The target was the (2Fe-2S) ferredoxin domain-containing protein from Morganella morganii.

Target sequence: MYLPGGDSAADAKQAGDVMTELEKQSNSREPKAESNPNWEKTPPYRYHLFFCMGPRCVCRGAKSLLMQLRHQLVVRNLFENENGVLLTRSHCQYPCNQGPLVTVYPDNLWYRLTTPEEIHLFVSEQIEQGRVVPSLLADHK

Starting nanobody, numbered sequentially along the chain: QVQLQESGGGLVQPGGSLRLSCAASGSISSFYSVGWYRQPPGKQREWVATILSDGGTYYADSVKGRFAISRDNAKNTVYLQMNDLKPEDTAVYYCNALSYRSDSWGQGTQVTVSS

Predicted starting complex, target first:
């Protein structure tokens, strides 16, 4: 940013060049559009899950829990098939003190999943068996 | 953000072997998991195998004992060794790399098991 020395015209030009470089760096980090055959159609599913990845759920452990949920669904053959789940990462779904939040559609169920054991119970009961797990529901109203 | 490229597919007779490779443009050690999926002709994509960042491996029942997933972090590559291949293993095979930031897929490589 600053140039030592006394040329005020050079200092102003150098400052402008720095801002341009920062803008270029910001723009070059934008994702580029790409295509993949796997992104043409939605896969089959029984449940559509929205897992909150908003910053306040992330601070409550959502990153690790999302990874573990995805893994459990995959290895149980409940990922992206007619008996299982389409898993979508969402931004804030609002009641952040109840996070990490996972919402289940079409049933409109709001879960708080905080440990690997709770993920296991949720998958076994809600996803595999279609049974609500009341002890894991968020108190969001 | 991370590009994945599958290779090593081809035509093989029943009972034969192939090794698939999934090369990543970035470090694979930064992903939670890397997995292989396949889409047989006219069917839905199905899970085949997963390797976790801690080295744990998992397999679909239909391939246990015949397929082995492994990785080479120095080469940023995950492998699927496929032995005792059967006609029902015929599919396009896809690599998937998962992190909290991304869920990346390759373009696929065709495996055909036919006499």

All structures and effects on binding described here were computed from models of the complex, and none was measured.

## Design 1: L52Y, S99W, Y100V, S102W

In the starting nanobody, the first baseline, L52 of CDR2 rested against target H71. In CDR3, S99 and Y100 hydrogen-bonded through the backbone to target R89, Y100 also lay against K63, and S102 grazed R89. Substituting all four was predicted to weaken binding greatly. The model could not place the variant reliably. The tryptophans may have crowded the loop near R89, but no substitution could be singled out.

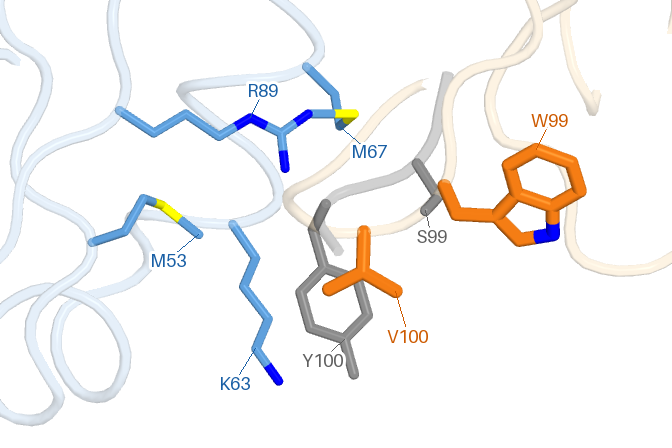
Y100V and S99W overlaid on the baseline pose near target K63, M67 and R89, with old side chains gray, new ones orange and target residues blue. Throughout, dashed lines are the polar contacts of just the one model drawn; the discussion ignores those that don't recur across predictions.

## Design 2: Y32R, Y58N, N96S, R101Q

Binder Y32 in CDR1 contacted target M67, and Y58 in CDR2 covered H71 and V75 on the same helix. In CDR3, N96 hydrogen-bonded to target R70 and R101 brushed R89. The result was a large predicted loss, with no dependable binding geometry. Replacing the tyrosines with more polar residues plausibly deprived M67 and V75 of nonpolar partners.

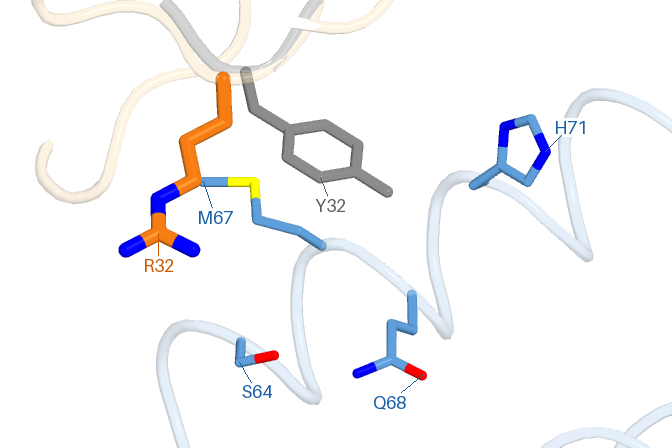
Y32R beside target M67, Q68 and H71.

## Design 3: N96I, Y100G, R101I, S102Y

These substitutions all lay in CDR3, where N96 bonded to target R70, Y100 engaged K63 and R89, and R101 and S102 only skimmed R89. Predicted affinity fell steeply, and the nanobody's placement became uncertain. Isoleucine cannot accept a side-chain hydrogen bond from R70, and glycine offers K63 no side chain, so either could have contributed.

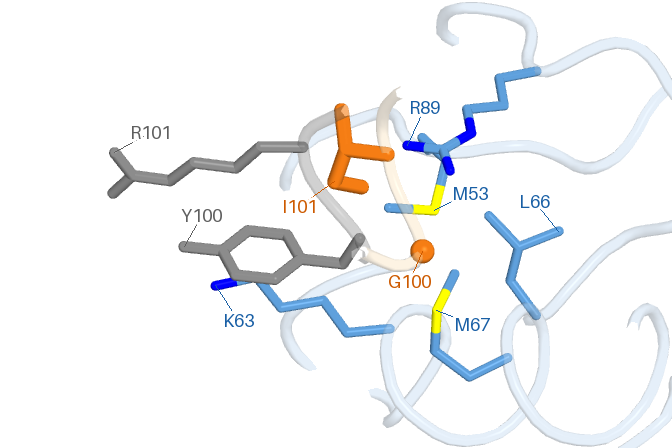
Y100G and R101I overlaid on the baseline pose near target K63, M67 and R89.

## Design 4: R101K

Binder R101 had only marginal contact with target R89. Changing it to lysine was computed to be favorable, and this design became the baseline. K101 kept the positive charge and was just as peripheral, so its contacts did not explain the gain.

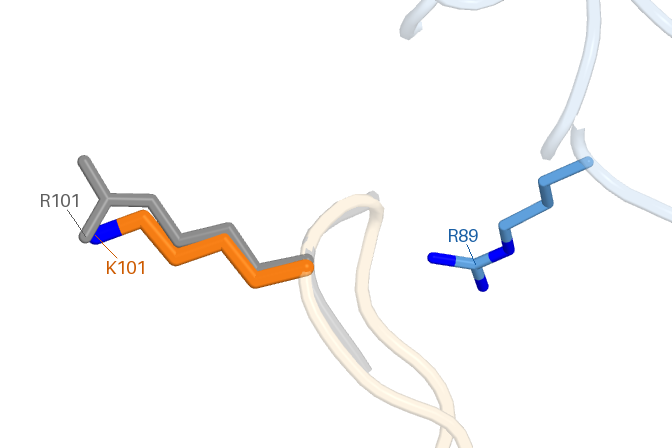
R101K next to target R89.

## Design 5: Y32F, S99D, K101L, D103I

Binder Y32 lay against target M67, S99 made a backbone hydrogen bond to R89, K101 grazed R89, and D103 in CDR3 formed a salt bridge with R70. The combination was computed to be strongly unfavorable and gave no credible complex. Losing the acid that paired with R70 was one possible cause.

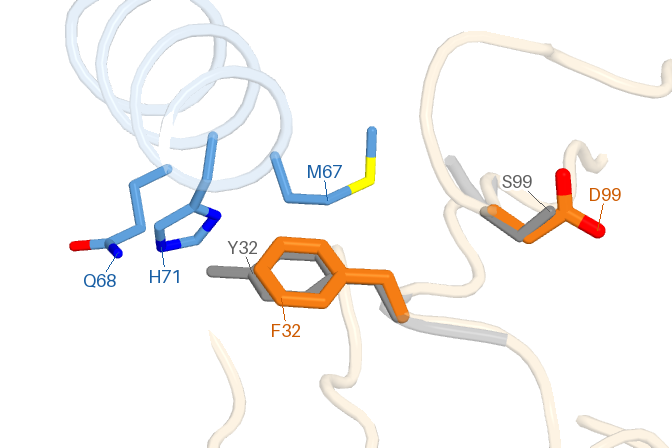
Y32F and S99D overlaid on the baseline pose, with target M67, Q68 and H71.

## Design 6: Y32I, L52N, K101Y, D103E

Binder Y32 and L52 met the target helix at M67 and H71, while K101 brushed R89 and D103 paired with R70. With these four substitutions, predicted affinity fell sharply.

I32 still touched M67, but N52 had no stable partner. Y101 reached target M53, and framework Y37 gained a hydrogen bond to R70. E103 formed salt bridges with R70 and R89 but also came close to the negatively charged target E80. That repulsion and the lost H71 contact may have outweighed the new interactions.

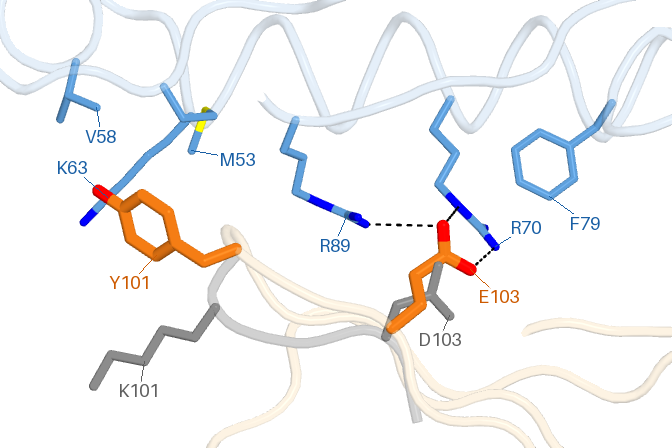
D103E and K101Y among target M53, R70, F79 and R89.

## Design 7: L98P

Binder L98 in CDR3 nestled against target M67 and R70. Proline here was predicted to weaken binding severely, and no trustworthy pose emerged. Proline restricts the backbone and has less reach than leucine, so it probably reduced contact with the helix or distorted the adjoining segment that bonded to R89.

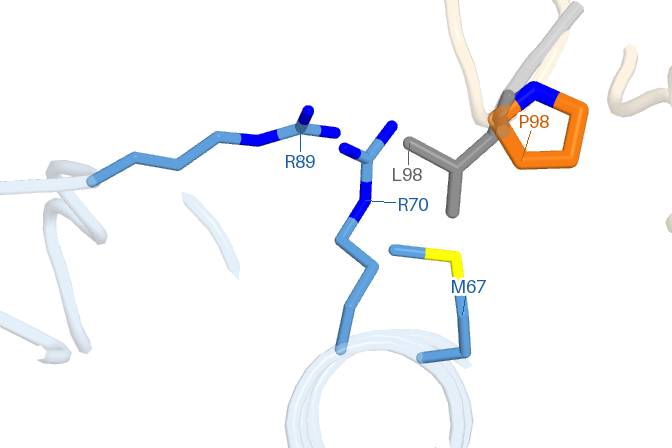
L98P overlaid on the baseline pose near target M67, R70 and R89.

## Design 8: Y100I

In the baseline, binder Y100 both lay against and hydrogen-bonded to target K63, and made a backbone hydrogen bond to R89. Isoleucine brought a large predicted loss. I100 still touched K63, but the hydrogen bonds to K63 and R89 were gone. Nonpolar bulk alone was apparently insufficient, and the branched side chain may have shifted the backbone away from R89.

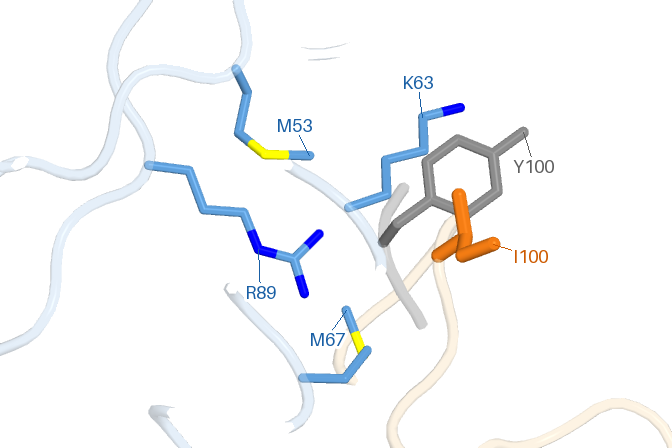
Y100I with target M53, K63, M67 and R89.

## Design 9: Y100R

Binder Y100, the partner of target K63 and R89, was next replaced with arginine. This was computed to be highly unfavorable, and the model settled on no reliable arrangement. A positive charge would be poorly suited to these basic neighbors. Since isoleucine had also fared badly, losing the tyrosine itself probably mattered too.

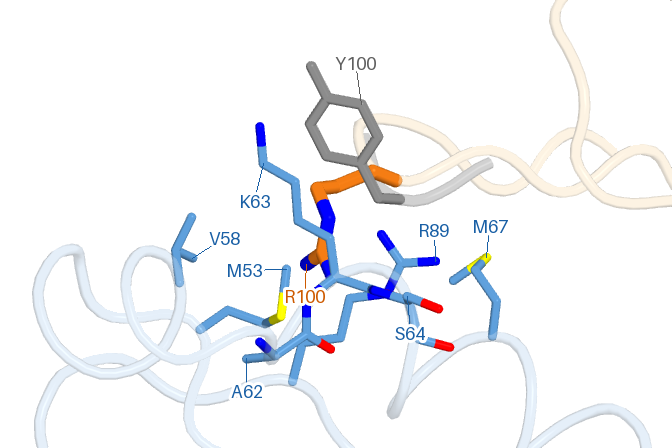
Y100R overlaid on the baseline pose near target M53, K63 and R89.

## Design 10: L52N, Y58L, S99W, Y100F

Binder L52 and Y58 covered target H71, with Y58 extending to V75. S99 and Y100 held R89 through the backbone, and Y100 also bonded to K63. Predicted affinity fell far below the baseline, leaving the binding mode unresolved. Phenylalanine kept the ring at position 100 without its hydroxyl, but the accompanying substitutions obscured whether that mattered.

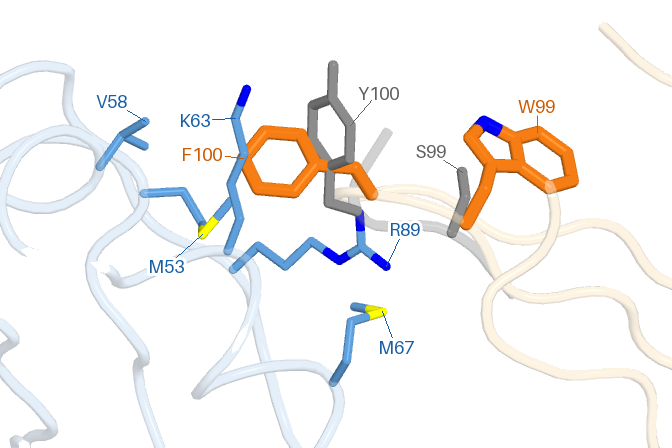
Y100F and S99W overlaid on the baseline pose near target K63, M67 and R89.

## Design 11: K101G

Binder K101 scarcely reached target R89. Removing its side chain left predicted affinity essentially unchanged, and the baseline kept lysine. G101 remained marginal, while binder Y37 gained a hydrogen bond to R70 and D103 a salt bridge with R89. The lysine side chain thus seemed to contribute little directly, and the added contacts brought no net benefit.

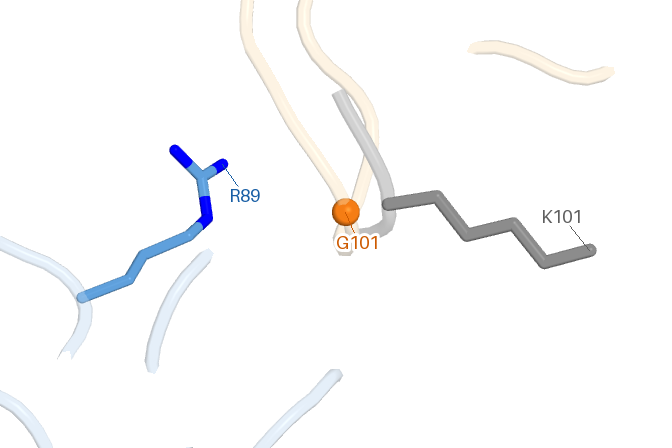
K101G next to target R89.

## Design 12: D103E

Binder D103 formed a salt bridge with target R70. Lengthening it to glutamate was predicted to weaken binding substantially. The salt bridge survived, but the nanobody shifted. Framework Q44 lost contact with target P44, R45 lost its hydrogen bond to N38, and Y94 also left N38. In this background, keeping a longer acid paired with R70 may have pulled the framework out of position.

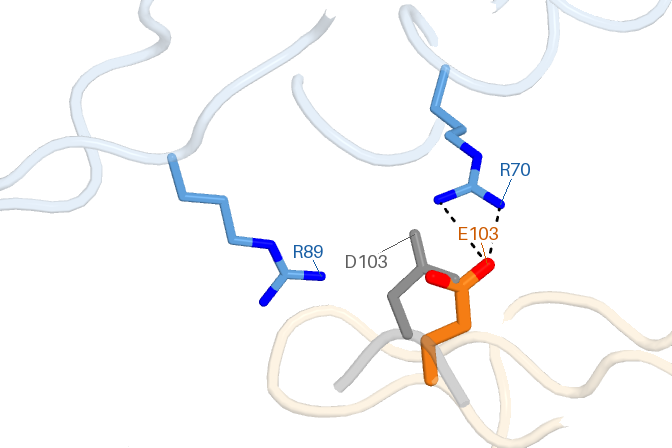
D103E with target R70 and R89.

## Design 13: N96L, L98G, Y100R, S102R

In CDR3, N96 bonded to target R70, L98 lay against M67 and R70, Y100 engaged K63 and R89, and S102 skimmed R89. A large predicted loss followed, without a convincing pose. Y100R had been damaging alone and may have sufficed. The other substitutions removed partners for R70 and added further positive charge near R89.

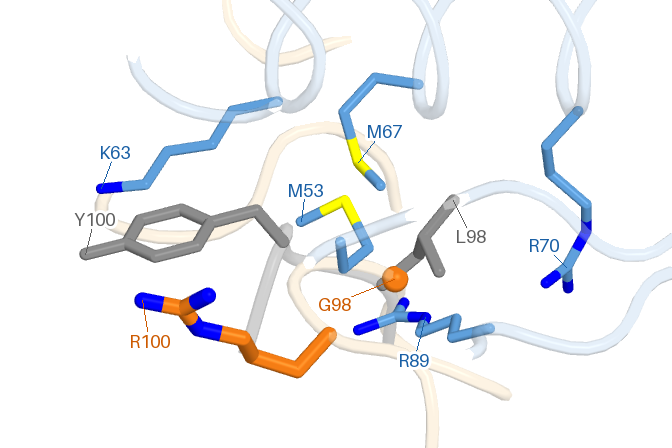
Y100R and L98G overlaid on the baseline pose near target K63, M67, R70 and R89.

## Design 14: D103A

The substitution at binder D103, the salt-bridge partner of target R70, was alanine this time. Predicted affinity fell drastically, and the complex could not be modelled with confidence. This suggested that the basic patch needed an acid here, although D103E had shown that charge alone was not enough.

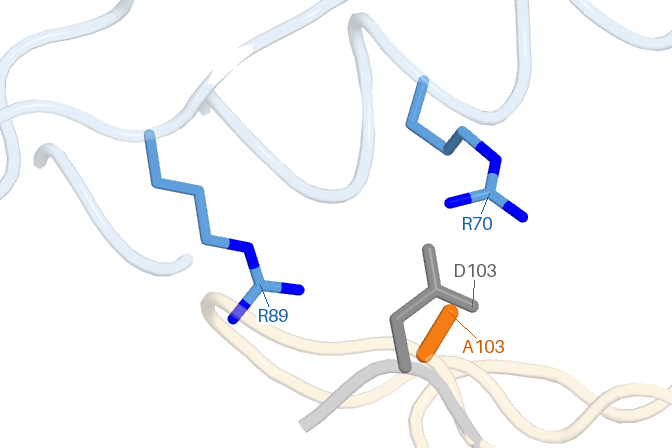
D103A overlaid on the baseline pose beside target R70 and R89.

## Design 15: Y32E, L98M, S99V, D103A

Binder Y32 and L98 shared target M67, L98 and D103 contacted R70, and S99 made a backbone bond to R89. Together the substitutions were computed to be very unfavorable, and the nanobody had no well-defined position. D103A alone could account for this, so little could be learned about the others.

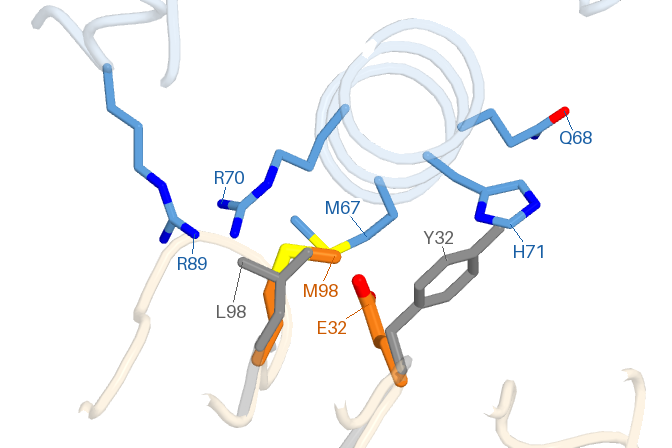
L98M and Y32E overlaid on the baseline pose near target M67, R70 and H71.

## Design 16: Y32V, N96E, L98Y, D103E

Binder Y32 touched target M67, N96 hydrogen-bonded to R70, L98 lay against both, and D103 formed a salt bridge with R70. This set was predicted to strengthen binding and became the baseline.

V32 kept the M67 contact, and Y98 spanned M67, R70 and R89. E96 now formed the salt bridge with R70, while E103 paired with R89. Giving each arginine its own acid may explain why D103E, costly alone, was accommodated here. No individual substitution could be credited with the gain.

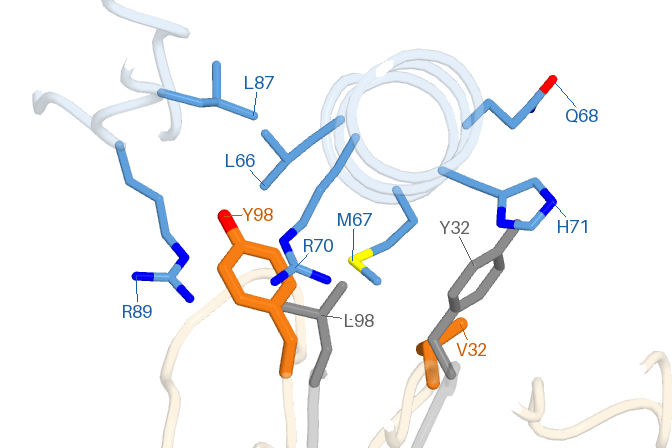
L98Y and Y32V near target M67, R70, H71 and R89.

## The final design

Design 16 was the best overall, carrying Y32V, N96E, L98Y, R101K and D103E. It was a predicted gain over the start, with moderate confidence in its modelled interface.

Final sequence: QVQLQESGGGLVQPGGSLRLSCAASGSISSFVSVGWYRQPPGKQREWVATILSDGGTYYADSVKGRFAISRDNAKNTVYLQMNDLKPEDTAVYYCEAYSYKSESWGQGTQVTVSS

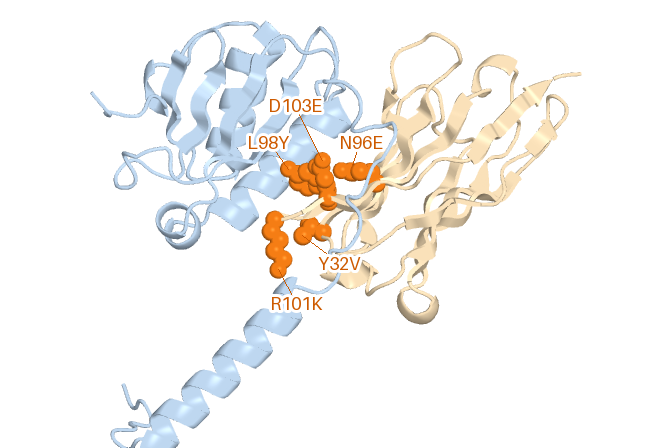
The final complex, with the target pale blue, the binder pale orange and the side chains that differ from the start as orange spheres.

## What the target wanted

The predictions favored acidic partners for target R70 and R89, best supplied by E96 and E103 together, with Y98 contacting both arginines. They also favored tyrosine at binder position 100, against target K63 and M53, and a CDR3 backbone able to hydrogen-bond to R89 at positions 99, 100 and 102. Position 101 accepted lysine or glycine.

Along the target helix, the preferred design offered nonpolar or aromatic surfaces: V32 and Y98 for M67, L52 and Y58 for H71, and W47 and Y58 for V74 and V75. Framework Q44, R45, Y94 and W105 through Q107 held the target loop spanning S35 to P44, and R45 paired with E80. These framework positions were never varied, so their side-chain preferences remained untested.

The predictions argued against proline at 98, isoleucine or arginine at 100, alanine at 103, and glutamate at 103 without supporting changes. Every design that altered 52, 58, 99 or 102 also fared badly, but always alongside other substitutions, so those warnings were less certain.